Designing a minibinder against an Rrf2 family transcriptional regulator

This site mixes greasy side chains with charged ones, so a binder must cover hydrocarbon without stranding the charges beside it. The target is an Rrf2 family transcriptional regulator from the Bacteroidota/Chlorobiota group, possibly just one domain of it.

Target sequence: MFSKACEYGIKAAIFIATKSYEDKRVSPKEIAEKINSPQAFTAKILQSLVRNDIVSSVKGAYGGFEIQKNRISQVKLAQIVKAIDGDSIYMAAV

Starting binder, 63 residues: MDAMELLDELFEKIMTGEKLSKEEIKEMIEKIREAWKKSGEPSESFDRLLDSIEEVALKIANQ

Modelled complex:
Amino acid sequence: MFSKACEYGIKAAIFIATKSYEDKRVSPKEIAEKINSPQAFTAKILQSLVRNDIVSSVKGAYGGFEIQKNRISQVKLAQIVKAIDGDSIYMAAV
Amino acid sequence: MDAMELLDELFEKIMTGEKLSKEEIKEMIEKIREAWKKSGEPSESFDRLLDSIEEVALKIANQ
């Protein structure tokens, strides 16, 4: 069974990867809008993805979330599921 | 192949920007749904996940 958090995490990873190929970073707000998820929920998902080294957060005026191009093919669906559903913080999001 | 292995294949293709036609996407999604039915554990959450992935993949194919 896949949690709602996992669903949004997978969609976020795809969106971020697509933009990373365009050499663009995306804000948490842009991600929340794209995947149609509340901003607070999206922020928790992104924190889990960053904590598990699936996406990178870059600070600054041109910052945002990205996946380095040379690492995109290394991101597996199981890593995202484990990062979100294996994290006890997300037990309440089911 | 089981449903999760098939889903991994589709996910990798989407993540790496492999060009997939609308027909290829729908065919891959249908195979995943059939494999999931065979597992004997139907789940609305899995079907919603597949719908979401299909939607994203189709949007990319239309660009």

The binder presents its first and third helices to the target. All structures and effects on binding here are computed predictions, not measurements. Each candidate is compared with the parent, the best design up to that point.

1. Our model estimates that p.Thr16Ile+p.Glu41Val+p.Ser45Lys diminishes binding. Ile16 meets target Ser73 as threonine did, and position 41 stays off the target. Lys45 trades serine's hydrogen bond to the target's Phe2 backbone for contact with its Met1, while binder Ile53 leaves target Ile10. Either loss could contribute, and the starting design remains the parent.

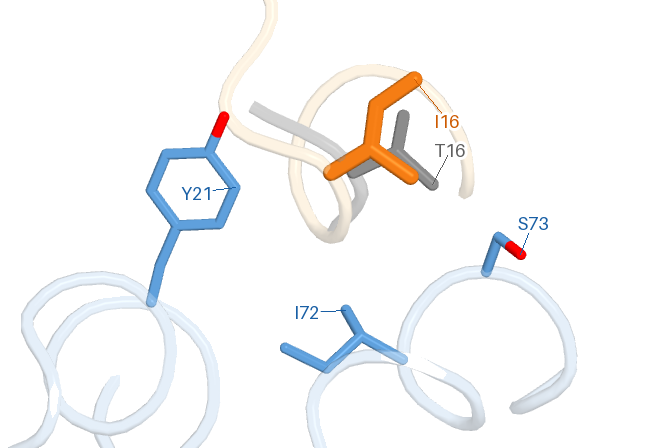
Position 16 in p.Thr16Ile near target Tyr21, Ile72 and Ser73, with the old side chain gray, the new one orange and target residues blue. The close-ups each come from a single predicted structure, whose polar contacts are dashed; only those that persist from model to model count as bonds in the text.

2. p.Ile14Leu+p.Ser52Val appears to impair predicted binding severely. Leu14 still meets the target's Ile14. Val52 gives up serine's hydrogen bond to target Glu7 and lies against Phe2 and Glu7, while binder Met4 and Phe46 leave that Phe2. This candidate alone cannot separate the two replacements, and it is dropped.

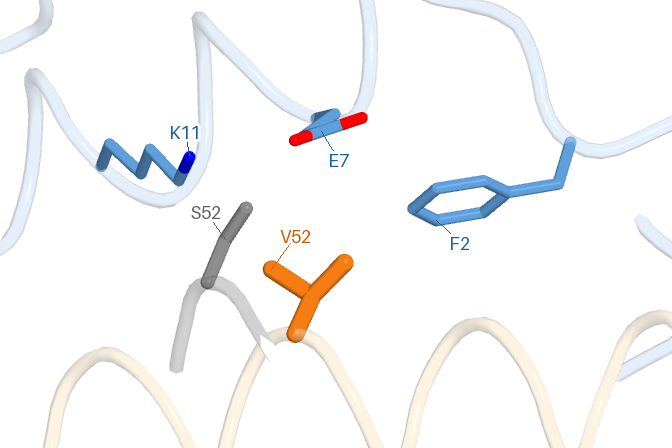
p.Ser52Val with target Phe2, Glu7 and Lys11.

3. p.Asp8Leu+p.Glu12Ala+p.Arg48Lys greatly weakens modelled binding. The binder can no longer be placed reliably, so there are no new contacts to read. Alanine cannot make Glu12's salt bridge to target Lys76, and Lys48 keeps a positive charge where arginine sat near target Lys4, but the cause is uncertain. The parent stands.

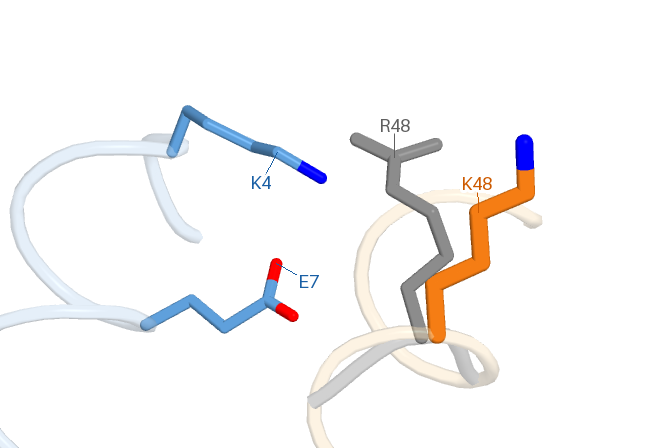
p.Arg48Lys laid onto the parent's pose, with target Lys4 and Glu7.

4. If you make p.Asp2Thr+p.Ser52Val, predicted binding goes up, and this becomes the parent. Position 2 makes no lasting contact before or after. Val52 again exchanges the hydrogen bond for nonpolar contact with target Phe2, and binder Thr16 reaches target Tyr21. Since candidate 2 shares Val52, either Leu14 hurt there or Thr2 helps here, perhaps both; the contacts do not settle it.

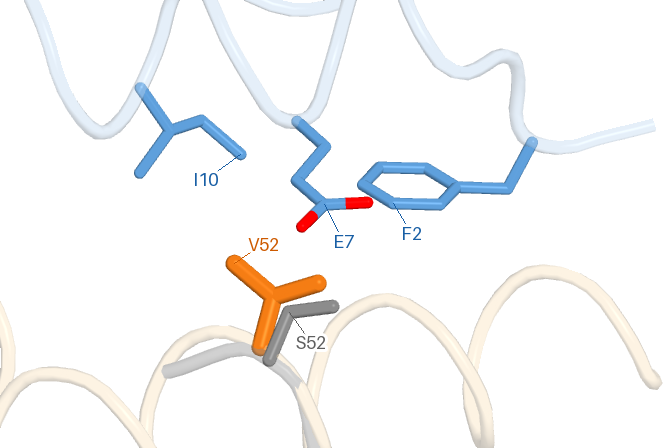
p.Ser52Val with target Phe2, Glu7 and Ile10, the old binder laid onto the new pose.

5. The model estimates that p.Arg48Ala+p.Val52His sharply diminishes binding. His52 gains a hydrogen bond to target Lys11, but both positions let go of target Phe2, and binder Lys59 approaches the like charge of target Lys34. A polar contact seems poor payment for uncovering an aromatic ring. Neither replacement is kept.

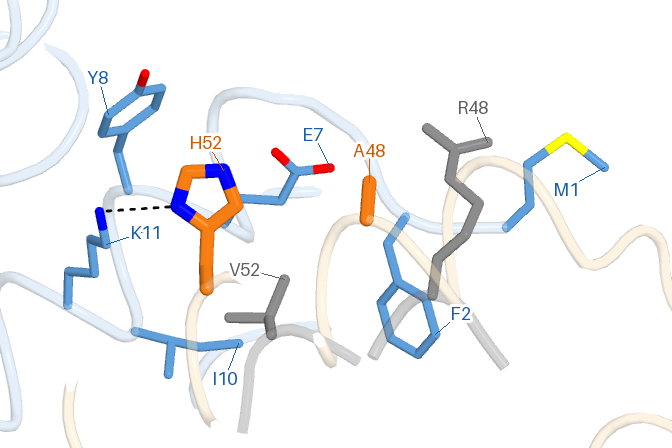
p.Arg48Ala+p.Val52His with target Phe2, Glu7 and Lys11.

6. p.Leu7His+p.Phe11Met+p.Ser45Lys appears to impair modelled binding badly. Binder Phe11 sits among target Ile14, Val75, Lys76, Leu77 and Ile80, whereas flexible Met11 only grazes Leu77 and Ile80. His7 brings a polar ring against target Leu77, and Lys45 loses the backbone hydrogen bond to target Phe2. The underfilled pocket is a plausible cause, and we keep the parent.

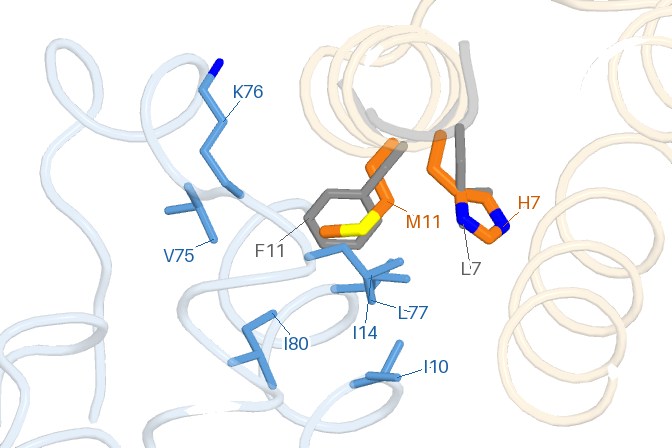
p.Leu7His+p.Phe11Met with target Ile14, Val75, Leu77 and Ile80.

7. p.Phe11Ile+p.Val52Lys+p.Val56Trp is predicted to weaken binding greatly. Shorter Ile11 retains only target Ile14 and Leu77, and Lys52 leaves target Phe2 while staying beside Glu7. Trp56 extends valine's reach to target Phe15, Lys34 and Ile35, but added surface at the edge apparently cannot offset losses in the middle. The candidate is discarded.

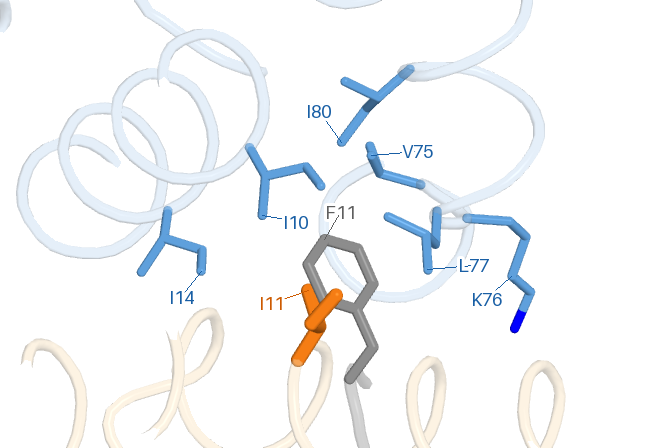
p.Phe11Ile with target Ile14, Val75, Leu77 and Ile80.

8. With p.Phe11Tyr+p.Arg48Asp+p.Ile60Val, computed binding goes down steeply. Tyr11 keeps most of the pocket and hydrogen-bonds to the target's Val75 backbone, but the binder shifts and its Ile14 loses the target's Ile14. Short Asp48 abandons target Phe2, and Val60 loses a marginal contact. The hydroxyl may force the shift, though Asp48 is also suspect. Nothing carries forward.

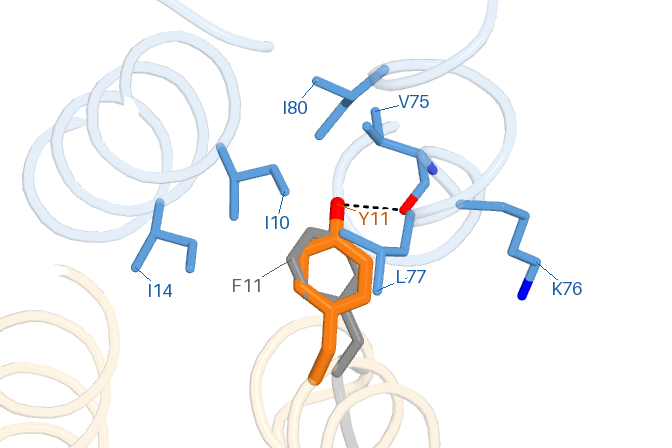
p.Phe11Tyr with target Ile14, Val75, Lys76 and Leu77.

9. Our model estimates that p.Phe11Trp+p.Leu49Trp+p.Glu55Asn greatly diminishes binding. Trp11 also hydrogen-bonds to the target's Val75 backbone and reaches Ile10. Trp49 trades target Leu77 for Ile10, and Asn55 removes both a salt bridge to target Lys11 and a repulsion from Glu7. Two indoles may be more than this surface accommodates. The parent is unchanged.

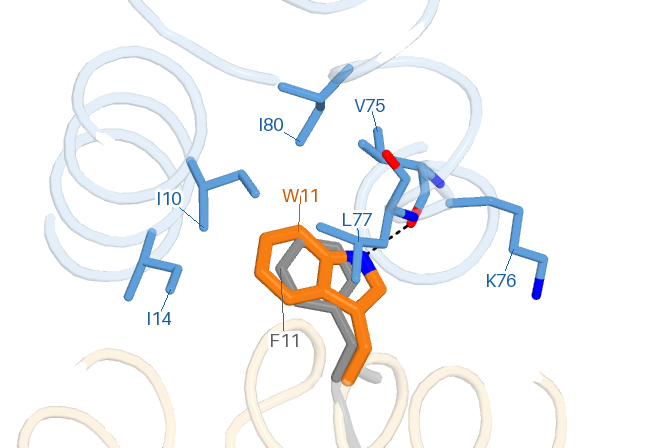
p.Phe11Trp with target Ile10, Val75, Leu77 and Ile80.

10. p.Glu12Phe+p.Thr16Ile+p.Ser45Lys appears to improve predicted binding, giving a new parent. Phe12 adds target Ile72 to glutamate's contact with Ser73, Ile16 rests against target Tyr21, and Lys45 swaps the backbone hydrogen bond for contact with target Val81. Binder Asp8 now hydrogen-bonds to the target's Leu77 backbone. Ile16 and Lys45 also appeared in candidate 1, so Phe12 covering nonpolar surface is an attractive explanation, but the parent differs too.

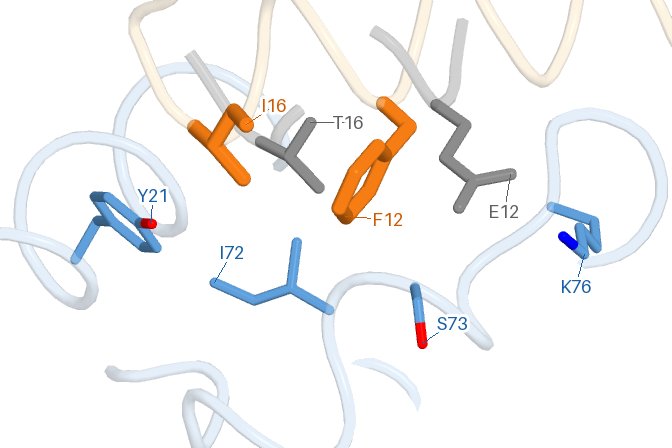
p.Glu12Phe+p.Thr16Ile with target Tyr21, Ile72 and Ser73.

11. p.Phe11Gln+p.Ile14Thr+p.Gln63Gly weakens modelled binding. Gln11 hydrogen-bonds to the backbone of target Val75 and Leu77 but relinquishes Ile14 and Ile80. Thr14 offers the target's Ile14 less hydrocarbon, and Gly63 loses only a faint contact with target Lys34. Hydrogen bonds seem not to replace the buried ring, and the candidate is set aside.

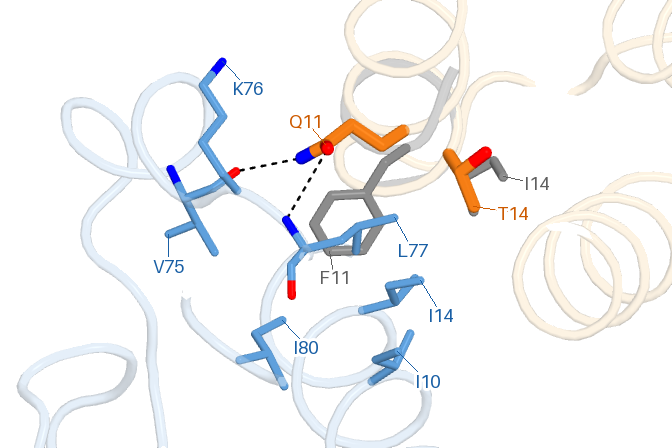
p.Phe11Gln+p.Ile14Thr with target Ile14, Val75, Leu77 and Ile80.

12. If you make p.Met15Pro+p.Glu55Asp, predicted binding falls sharply. No dependable complex emerges. Binder Met15 had nestled among target Ile14, Ala17, Ile72 and Val75, with a main-chain hydrogen bond to Thr18. Proline lacks that reach and probably distorts the helix, while Asp55 shortens the side chain paired with target Lys11. We stay with the parent.

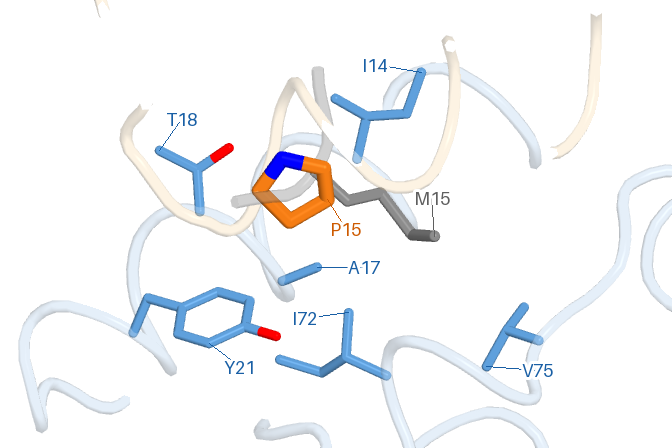
p.Met15Pro with target Ile14, Ala17, Thr18, Ile72 and Val75.

13. The model estimates that p.Asp8Phe+p.Ile16Leu+p.Lys45Arg strongly diminishes binding. Again the binder's placement is unreliable. Phenylalanine cannot supply aspartate's polar group beside target Lys76 and Leu77, whereas the replacements facing target Tyr21 and Val81 are conservative. Candidate 3 also lost both Asp8 and its pose, which is suggestive without being proof. None is retained.

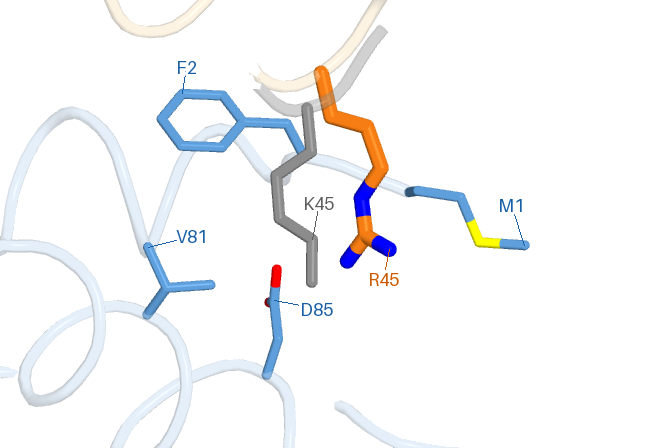
p.Lys45Arg laid onto the parent's pose, with target Met1, Phe2, Val81 and Asp85.

14. p.Phe12Tyr+p.Leu49Phe appears to impair computed binding severely. Tyr12 preserves the contacts with target Ile72 and Ser73. Phe49 touches more than leucine did, adding target Ile10, Leu77 and Val81 to Phe2, while binder Lys45 loses Val81. Crowding is possible, as with Trp49, but the contacts do not explain so large a drop. The parent stays.

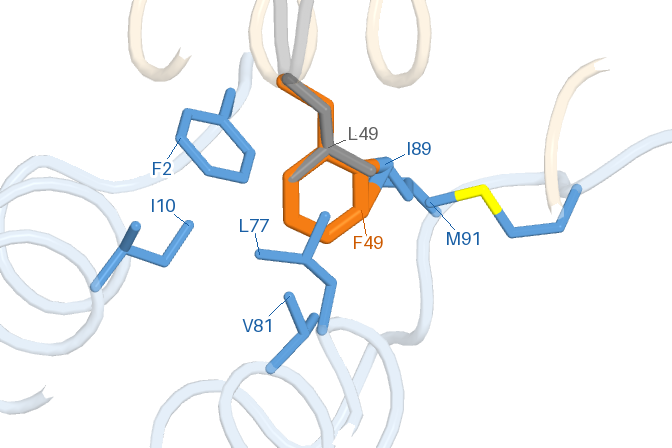
p.Leu49Phe with target Phe2, Ile10, Leu77 and Val81.

15. p.Trp36Tyr+p.Glu41Val+p.Arg48Lys improves predicted binding and becomes the parent. Position 36, in the second helix, remains away from the target, and Val41 only brushes target Ala92. Lys48 stays against target Phe2, though without arginine's hydrogen bond to its backbone. The contacts offer no clear reason for the gain, but Lys48 is evidently tolerable here despite candidate 3.

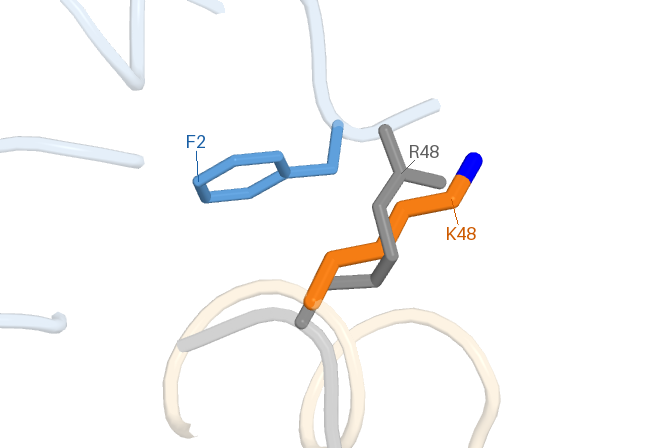
p.Arg48Lys with target Phe2.

16. With p.Met15Phe+p.Ile16Tyr+p.Glu55Ile, modelled binding drops steeply. Phe15 adds target Ala13 and Ile67 but loses the main-chain bond to Thr18. Tyr16 moves from target Tyr21 to Ser73, and Ile55 forfeits the salt bridge to target Lys11. Binder Met4 and Asp8 also disengage, as though the larger rings lever the first helix away. The candidate is rejected.

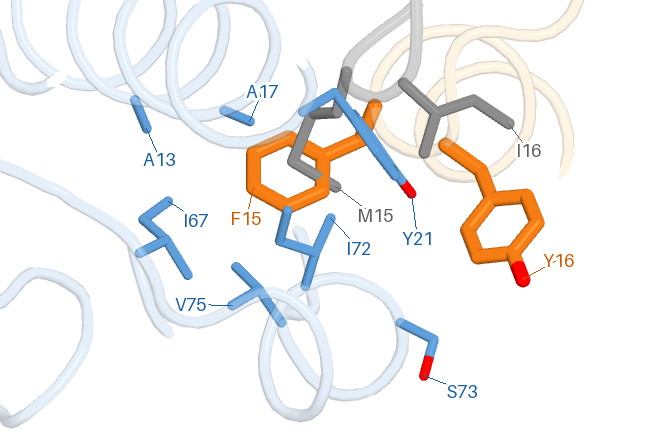
p.Met15Phe+p.Ile16Tyr with target Ala13, Ala17, Tyr21, Ile67 and Ser73.

The best design is candidate 15, which also carries the replacements from candidates 4 and 10. Its interface is modelled with confidence, and its predicted binding is far better than the starting design's.

Final sequence: MTAMELLDELFFKIMIGEKLSKEEIKEMIEKIREAYKKSGVPSEKFDKLLDVIEEVALKIANQ

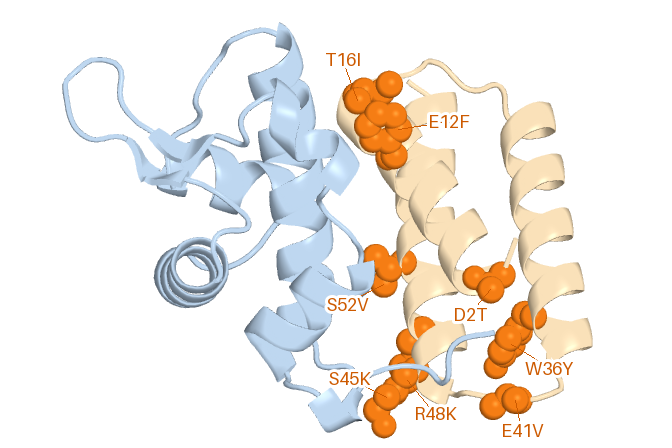
The final complex, with the target pale blue, the binder pale orange and side chains that differ from the start as orange spheres.

The predictions favor a well-fitted nonpolar core, although no replacement was tested alone. On the binder's first helix, that means Phe11 among target Ile14, Val75, Leu77 and Ile80, flexible Met15 by target Ala17 and Ile72, and Ile14 against the target's Ile14. Binder Leu7 covers target Leu77, while Phe12 and Ile16 extend the nonpolar contact to target Ile72 and Tyr21.

On the third helix, they favor modest aliphatic side chains, Leu49, Val52 and Val56, along target Phe2, Ile10 and Ile14, with a long side chain at 48 lying against Phe2. The polar residues to keep are binder Asp8, by target Lys76 and the Leu77 backbone, and Glu55, paired with target Lys11.

The predictions argue against smaller, larger or more polar substitutes for binder Phe11, proline or phenylalanine at 15, aromatics at 49, histidine or lysine at 52, short side chains at 48 and hydrophobes at 8. An extra hydrogen bond or a wider footprint is no reason in itself to expect tighter binding here.